Biochemist: The target is a DUF302 domain-containing protein: MSYYFTKTIEANFEDAIEKVTQALKSEGFGVLTEIDVKETLKKKLDVDFKKYKILGACNPPYAYKALQAEDKIGTMLPCNVIVIEQEENKIEVAAVDPVASMQAIKNESLSPIAGEIQAKLRKVIDSL

The starting antibody Fv, with each chain numbered sequentially, is: VH: EVQLVESGGGLVQPGGSLRLSCAASGFTFSDFIMHWVRQAPGKGLEWVAAISHKPGYTYYADSVKGRFTISADTSKNTAYLQMNSLRAEDTAVYYCSRDAAIVGFDVWGQGTLVTVSS VL: DIQMTQSPSSLSASVGDRVTITCRASQDIYDFVAWYQQKPGKAPKLLIYSDDRLQSGVPSRFSGSRSGTDFTLTISSLQPEDFATYYCQQDYFGRLTFGQGTKVEIK

In silico complex, binder last:
């Protein structure tokens, strides 16, 4: 049904990113990549957009197990967590639901991995 | 029903060779990493080797590297362990198991005994 | 390699007793621990995975827990069929390793 978990918190944008990054770290995720959507759209299209950042989060031992089982799963990695300023001091943080996003992958051994990453990302969002 | 059946064990002299087979049924063989685990008489469990299928990588314990070769024929749902240059310390019951990733080894065969003795 | 130091090597207990078996990992392995039961002449059977997850079909008297790098298998009320040897296994990364085993004998 939904492909993400979400929570809105009262914080400024920069503090929300720091809070999310620490919550991710507590569950074994490092942020490996990021895309500043506002900056990118301004640079590429000269349009003003709301503060919006995409974080690529990786839990290395789980990613390694997944890649051993299905090497093309890299097309769905890392797990994205987004941080969106919906209103001043109203920051929405959403994380992908890997059980939903990986439904197209036909590999029996991935189901436990997807379930554990789902549980960890739900915990990250719930802890905010 | 999910099942693994090992075969090919027996008595062999030091320096000899044996080939073990692990026949799988009841699951999509190529979805799981296959392992060999051995147990010397009266001793604990020792991991030996693994093979993946997507893609096909092989991994070995240091104690067997260079002497043992794990392989698989996915069209026959069978994993193999070619054991060369056998030593007395290779004497063990050899189990195959499937790796359900973070679930661990959820299915094991009943084992096949390899005895290396003069 | 990650060492799994399992203790005790053996124990004796009465039916109904609470039994605990511990493994210490030589480094942080998060929750990547499995526990196996092995009866004489039989292959190991998975009991617990990912530290504290109960495998399907395993009685609820078995449980797993973790404190840092110390992992514990608990049998809350020992039954006659629980006479066996128990192994922990690290399933974190690299070369997989087992503890040396704990033999549980019924008094």
């Amino acid at each position: 049904m939904s492909y993400y978990f979400t929570k809105t918190i009262e914080a400024n944008f920069e503090d929300a990113i720091e809070k999310v990054t620490q919550a991710l770290k507590s569950e074994g995720f490092g942020v490996l990549t990021e895309i500043d959507v506002k900056e990118t759209l301004k640079k590429k299209l000269d349009v003003d957009f709301k503060k919006y950042k995409i974080l690529g989060a990786c839990n290395p031992p789980y990613a390694y197990k997944a890649l051993q089982a299905e090497d093309k799963i890299g097309t769905m990695l890392p797990c994205n967590v987004i941080v969106i300023e919906q209103e001043e001091n109203k920051i929405e943080v959403a994380a992908v639901d890997p059980v939903a996003s990986m439904q197209a992958i036909k590999n029996e051994s991935l189901s436990p991995i997807a379930g554990e990453i789902q549980a960890k990302l739900r915990k990250v969002i719930d802890s905010l | 029903e999910v099942q693994l059946v090992e075969s090919g064990g027996g008595l062999v002299q030091p320096g000899g060779s044996l080939r073990l087979s692990c026949a799988a049924s009841g699951f999509t063989f190529s979805d799981f990493i296959m392992h060999w685990v051995r147990q010397a008489p009266g001793k604990g469990l020792e991991w030996v080797a693994a093979i993946s299928h997507k893609p096909g990588y092989t991994y070995y314990a240091d104690s067997v590297k260079g002497r043992f070769t794990i392989s698989a024929d996915t069209s026959k749902n069978t994993a193999y362990l070619q054991m060369n240059s056998l030593r007395a310390e290779d004497t063990a019951v050899y189990y195959c198991s499937r790796d359900a990733a973070i679930v661990g080894f959820d299915v094991w065969g009943q084992g096949t005994l390899v005895t290396v003795s003069s | 390699d990650i060492q799994m130091t399992q203790s005790p090597s053996s124990l004796s207990a009465s039916v109904g007793d609470r039994v605990t078996i511990t493994c210490r990992a030589s480094q942080d392995i998060y929750d990547f621990v499995a526990w196996y039961q092995q009866k004489p002449g039989k292959a190991p059977k998975l009991l617990i995975y990912s530290d504290d997850r109960l495998q399907s079909g395993v009685p609820s008297r078995f449980s797993g827990s973790r404190s840092g790098t110390d992992f514990t298998l608990t049998i809350s009320s020992l039954q006659p069929e629980d006479f066996a040897t128990y192994y922990c296994q690290q399933d974190y990364f690299g070369r997989l390793t087992f503890g040396q085993g704990t033999k549980v004998e019924i008094k």

Where does it sit?

Structural biologist: On a mostly helical surface. The light chain covers target Pro61, Tyr62, Tyr64 and Lys65, while heavy CDR3 lies against target Pro112 and Ile113. Heavy CDR1 meets the target's Asn107 to Ser109, and heavy CDR2 reaches its Asp71. Every structure and binding verdict here is computed, not measured.

Biochemist: Rate heavy Ala101Asp + light Phe93Tyr: helps, hurts, or neutral?

Structural biologist: Neutral, by prediction. Heavy Asp101 gives up contact with target Ile113 for a salt bridge to Lys65, and heavy Ile102 leaves target Tyr62, so gains and losses may cancel. Light Tyr93 rests on target Tyr64, as phenylalanine does.

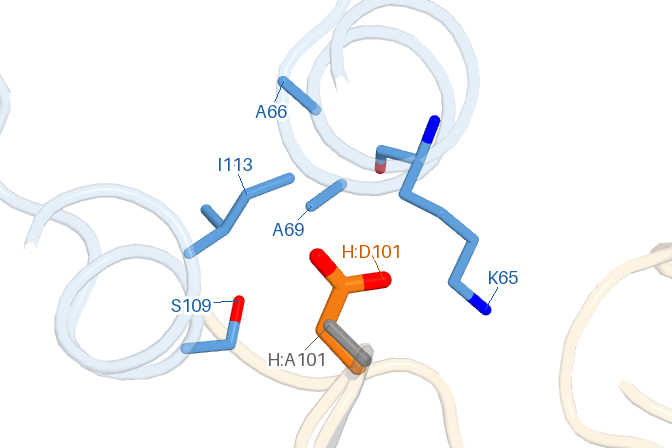
Heavy Ala101Asp near target Lys65 and Ile113, with the old side chain gray, the new one orange and target residues blue. Here and below, any dashes link polar atoms that lie close in one sampled model; the description keeps to bonds found in a majority of the models.

Biochemist: Would heavy Phe32Val + heavy Ile102Leu + light Phe93Pro strengthen the grip?

Structural biologist: No, predicted binding stays roughly where it is. Heavy Leu102 keeps isoleucine's partners, the smaller heavy Val32 loses target Ser109, and light Pro93 adds target Pro61. A salt bridge forms between heavy Arg98 and target Glu108, but light Asp91 loses its own to target Lys65.

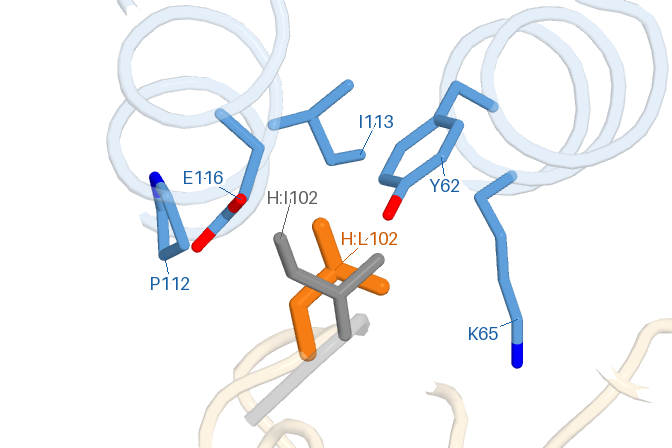
Heavy Ile102Leu among target Tyr62, Pro112, Ile113 and Glu116.

Biochemist: I'm deciding whether to order heavy Lys54Arg + Pro55Thr + Asp99Leu. Better or worse?

Structural biologist: Neither, it's predicted to be about the same. Heavy Arg54 trades a backbone hydrogen bond with target Asp71 for a salt bridge to Glu70 and contacts with Lys106 and Asn107. Heavy Thr55 shifts from target Asp71 to Gln68, and heavy 99 has no stable partner either way. Attractive new contacts don't guarantee a gain.

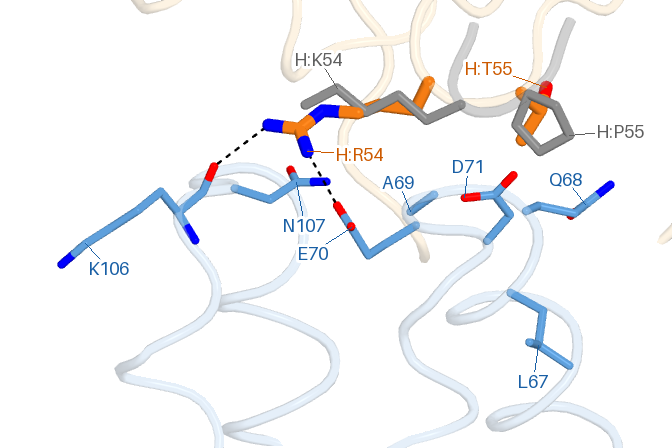
Heavy Lys54Arg + Pro55Thr beside target Gln68, Glu70, Asp71 and Asn107.

Biochemist: Does heavy Phe27Asn + heavy Tyr59His + light Phe32Pro bind less or more avidly?

Structural biologist: Less avidly in the prediction, and the mutant can't be placed reliably. Both original heavy residues only graze the target, whereas light Phe32 lies against target Pro61 and Tyr62. Swapping that ring for a backbone-constraining proline is a plausible cause, though unproven.

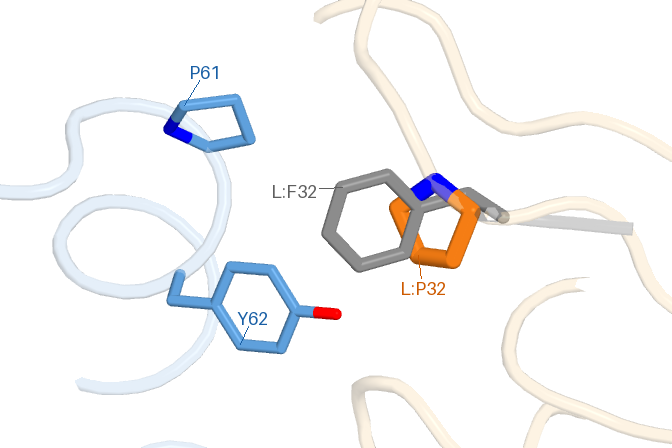
Light Phe32Pro with target Pro61 and Tyr62.

Biochemist: What's the binding outcome of heavy Phe32Tyr + Tyr59His?

Structural biologist: No meaningful predicted shift. Heavy Tyr32 keeps an aromatic ring against target Glu108 and Ser109, and heavy His59 stays peripheral. Heavy Lys54 loses its backbone bond to target Asp71 at no evident cost. Histidine's tolerance here suggests the previous mutant's trouble lies in its other mutations.

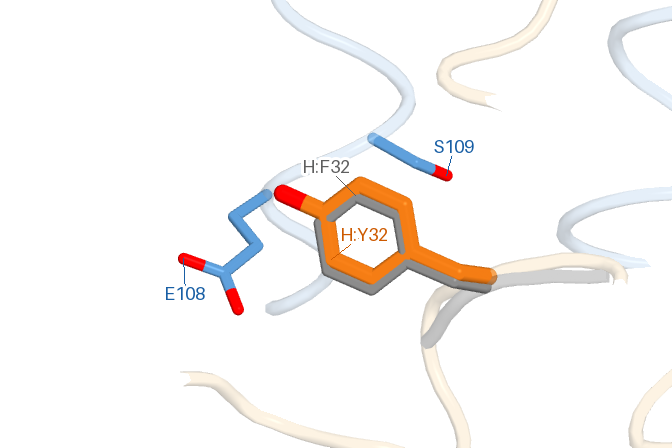
Heavy Phe32Tyr next to target Glu108 and Ser109.

Biochemist: Does heavy Lys54Arg + heavy Pro55Thr + light Gly94Leu improve recognition?

Structural biologist: Yes, predicted recognition improves greatly, and this becomes the working design. Heavy Arg54 again pairs with target Glu70, and heavy Thr55 sits against target Asp71. Light Leu94 reaches target Gln68, where glycine has no side chain to offer. Nearby, light Tyr92 gains contact with target Tyr64 and a backbone hydrogen bond to Gln68. The heavy pair is neutral alongside heavy Asp99Leu, which points toward light Leu94, but no mutant tests it alone.

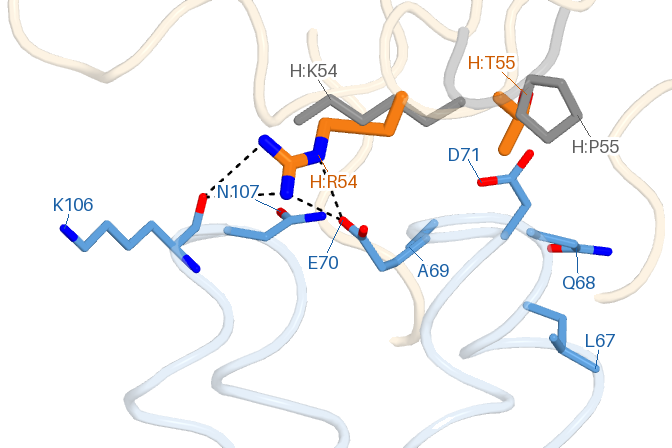
Heavy Lys54Arg + Pro55Thr near target Glu70, Asp71, Lys106 and Asn107.

Biochemist: How would you rate heavy Asp31Pro + Ile33Val + Ile102Pro?

Structural biologist: It hurts predicted binding badly, leaving no trustworthy pose. In the working design, heavy Asp31 hydrogen-bonds to target Glu108 and Ser109, heavy Ile33 brushes target Gln68, and heavy Ile102 nestles among target Tyr62, Lys65, Pro112, Ile113 and Glu116. Prolines could distort both loops, but I can't apportion the blame.

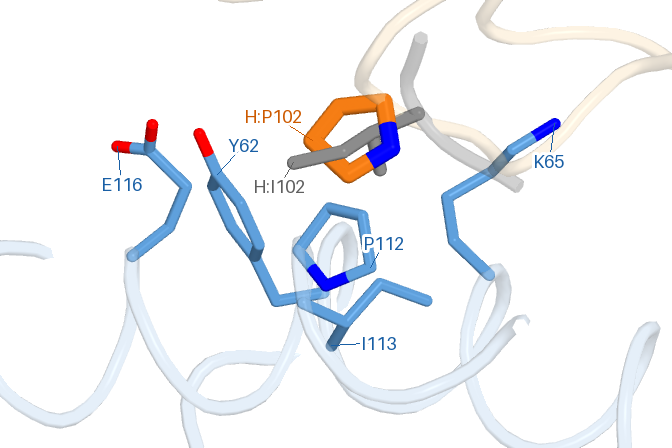
Heavy Ile102Pro with target Tyr62, Lys65, Pro112, Ile113 and Glu116.

Biochemist: Would heavy Thr28Val + light Arg53Lys tighten the hold?

Structural biologist: No, modelled binding is about level with the working design. Heavy Val28 replaces threonine's hydrogen bonds to target Glu108 with simple contact, so those bonds look dispensable. Light Lys53 preserves the positive charge and the salt bridge to target Glu116.

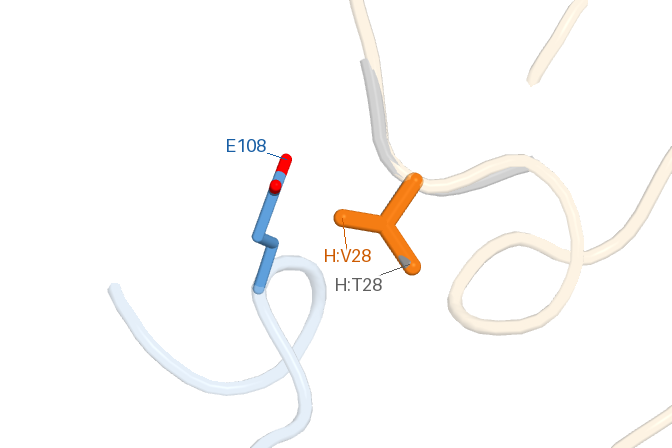
Heavy Thr28Val beside target Glu108.

Biochemist: Suppose I order heavy Asp99Trp + light Tyr92Asp + light Leu94Asn. Better or worse?

Structural biologist: Far worse; predicted binding drops. Light Asp92 hydrogen-bonds to target Tyr64, but tyrosine's ring contacts with target Pro61 and Tyr64 vanish, as do its backbone bonds. Light Asn94 lets go of target Gln68. Heavy Trp99 presses on target Lys65, Gln68 and Ala69, where aspartate hardly reaches the target. That bulk may displace the antibody, and the new contacts apparently don't compensate.

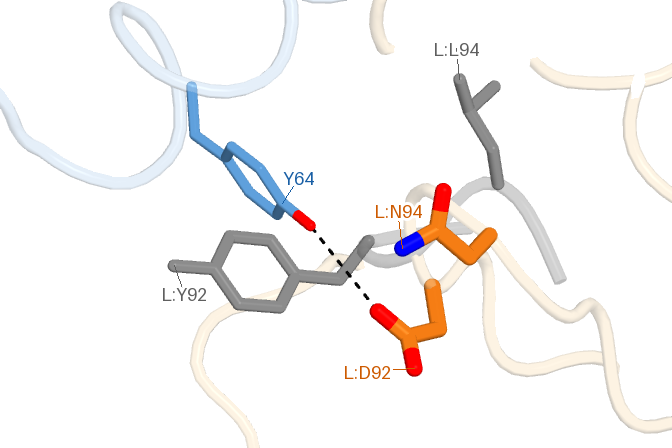
Light Tyr92Asp + Leu94Asn near target Tyr64, with the old binder laid onto the new pose.

Biochemist: Is heavy Ile102Leu + light Tyr92Lys + light Leu94Val less or more avid?

Structural biologist: Much less avid, as computed. Light Lys92 only skims the surface that tyrosine covers, perhaps disfavored by the like charge of target Lys65. Light Val94 still reaches target Gln68. Heavy Leu102 loses only target Lys65 and appears in an earlier neutral mutant, so I suspect the missing ring most.

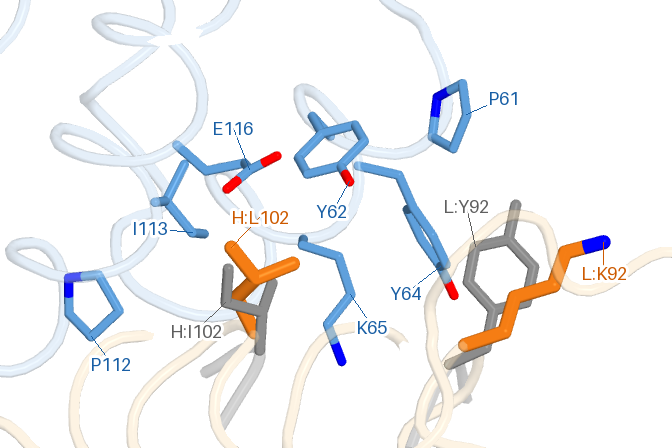
Heavy Ile102Leu + light Tyr92Lys with target Pro61, Tyr64, Lys65 and Pro112.

Biochemist: What comes of heavy Arg54Gln + light Phe32Met + light Phe93Val?

Structural biologist: A large predicted reduction. Uncharged heavy Gln54 still touches target Glu70 but cannot form the salt bridge. Light Met32 loses target Lys65, while light Val93 stays on target Tyr64. Light Tyr92, though unchanged, loses its hold on target Tyr64 and Gln68. Either chain could be responsible.

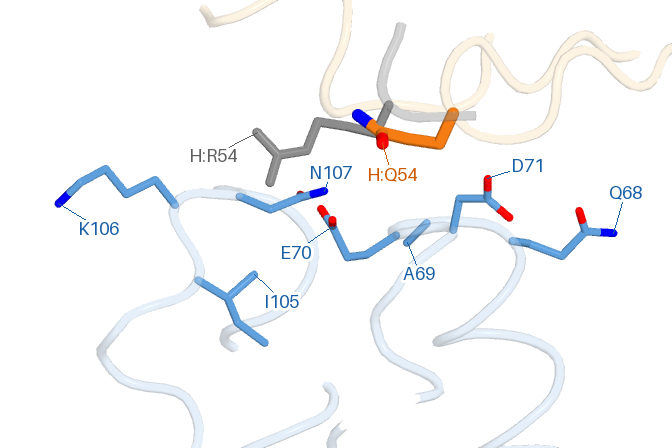
Heavy Arg54Gln near target Ala69, Glu70, Lys106 and Asn107.

Biochemist: Does heavy Asp31Val + Val103Tyr confer improved recognition?

Structural biologist: No, predicted recognition worsens. Heavy Val31 removes a negative charge near target Glu108, which ought to help, but also loses the contact and hydrogen bond there. Heavy Tyr103 finds only valine's partner, target Pro112, for all its bulk. Either change could carry the cost.

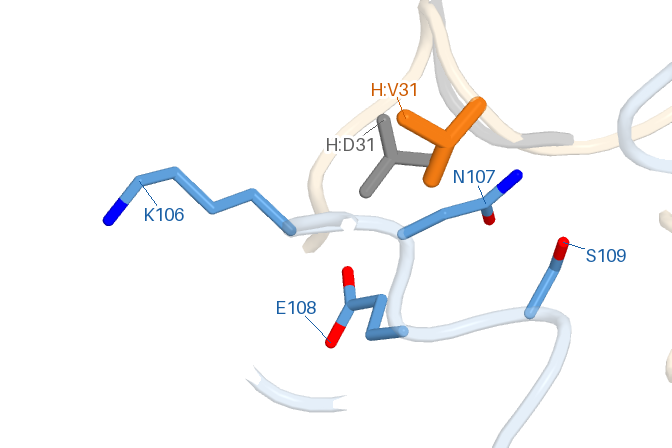
Heavy Asp31Val beside target Asn107, Glu108 and Ser109.

Biochemist: Rate heavy Ala100Ile + Ala101Pro for me.

Structural biologist: It helps predicted binding, and both mutations join the working design. Heavy Ile100 settles on target Pro112, which alanine only brushes. Heavy Pro101 meets target Ser109 instead of Ile113. Heavy Ile33 also gains target Ala69, and heavy Ser52 bonds to the backbone of target Gln68. Fuller nonpolar contact and a stiffer loop may together seat the heavy chain better.

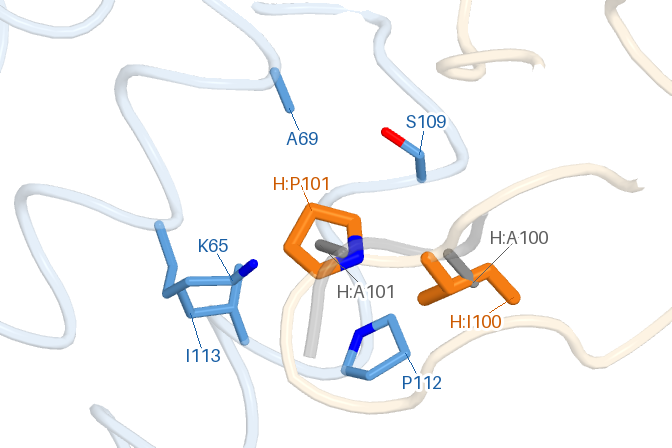
Heavy Ala100Ile + Ala101Pro near target Ser109, Pro112 and Ile113.

Biochemist: Would heavy Asp31Tyr + heavy Phe105Leu + light Asp51Ala strengthen the grip?

Structural biologist: Yes, it strengthens predicted binding, and all three are carried forward. Heavy Tyr31 lies along target Lys106 and Asn107, hydrogen-bonds to the Lys106 backbone and keeps the backbone bond to Ser109. Like valine, it removes the charge near target Glu108, but it also supplies new contacts, which may be the difference. The other two positions make no lasting target contact, though they could act indirectly.

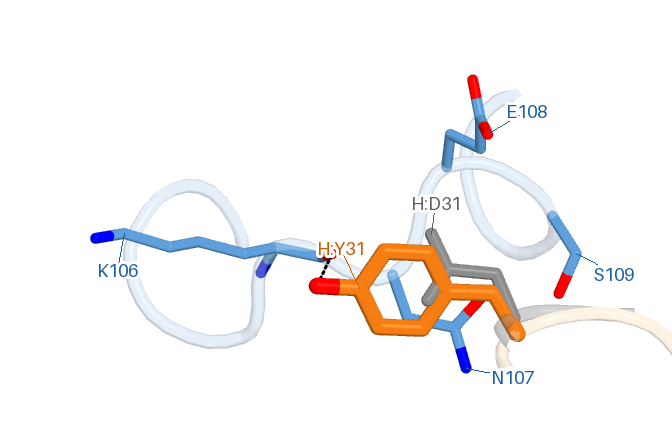
Heavy Asp31Tyr with target Lys106, Asn107, Glu108 and Ser109.

Biochemist: And if I order light Phe32Asn + Phe93Trp + Leu94Ile, is that better or worse?

Structural biologist: Much worse, the prediction says. Light Asn32 hydrogen-bonds to target Lys65 but abandons Pro61 and Tyr62. Light Trp93 and Ile94 keep their predecessors' partners, yet light Tyr92 again slips off target Tyr64 and Gln68. A small polar group seems a poor substitute for the ring at light 32, though the neighboring changes may contribute.

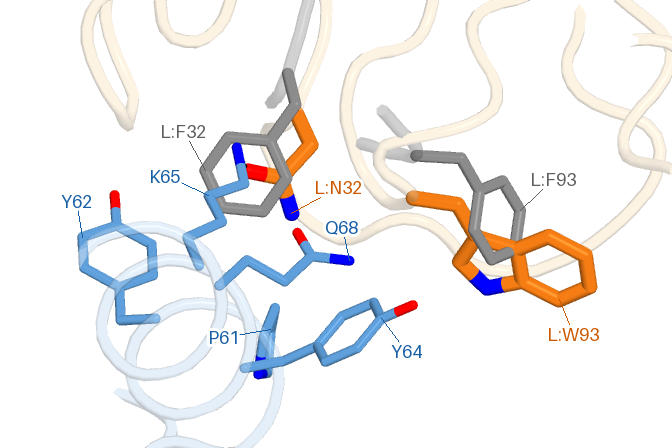
Light Phe32Asn + Phe93Trp with target Pro61, Tyr62, Tyr64 and Lys65.

Biochemist: Which design comes out best?

Structural biologist: The working design, with heavy Asp31Tyr + Lys54Arg + Pro55Thr + Ala100Ile + Ala101Pro + Phe105Leu and light Asp51Ala + Gly94Leu. It has a confidently modelled interface and far better predicted binding than the start: VH: EVQLVESGGGLVQPGGSLRLSCAASGFTFSYFIMHWVRQAPGKGLEWVAAISHRTGYTYYADSVKGRFTISADTSKNTAYLQMNSLRAEDTAVYYCSRDIPIVGLDVWGQGTLVTVSS VL: DIQMTQSPSSLSASVGDRVTITCRASQDIYDFVAWYQQKPGKAPKLLIYSADRLQSGVPSRFSGSRSGTDFTLTISSLQPEDFATYYCQQDYFLRLTFGQGTKVEIK

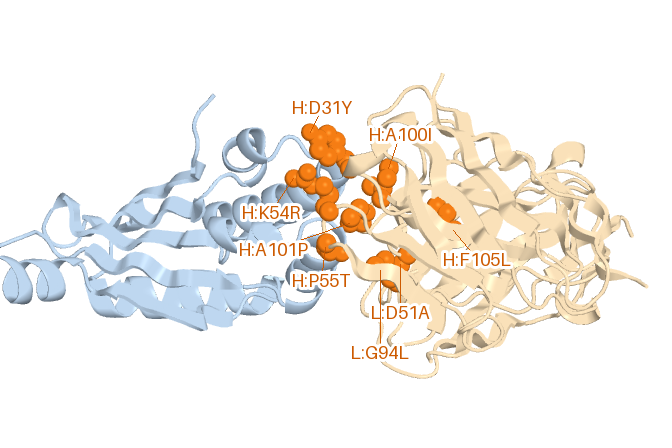
The whole final complex, with the target pale blue, the binder pale orange and side chains that differ from the start as orange spheres.

Biochemist: So what does this target want from a binder?

Structural biologist: The predictions favor aromatic rings at light 32 and 92 over target Pro61, Tyr62 and Tyr64, with leucine at light 94 against target Gln68. Light 93 is more forgiving. In heavy CDR3 they favor aliphatic side chains at 100, 102 and 103 around target Pro112, with proline at 101. At the edges, they favor tyrosine at heavy 31 along target Lys106 and Asn107, and arginine at heavy 54 facing target Glu70. Positive light 53 and negative light Asp91 complement target Glu116 and Lys65.

They disfavor trading those light-chain rings for polar or charged groups, or anything that pulls light Tyr92 off target Tyr64 and Gln68. Prolines at light 32 and at heavy 31 and 102 appear only in mutants with no reliable pose. Since the mutations come in groups, these preferences for single positions remain inferences.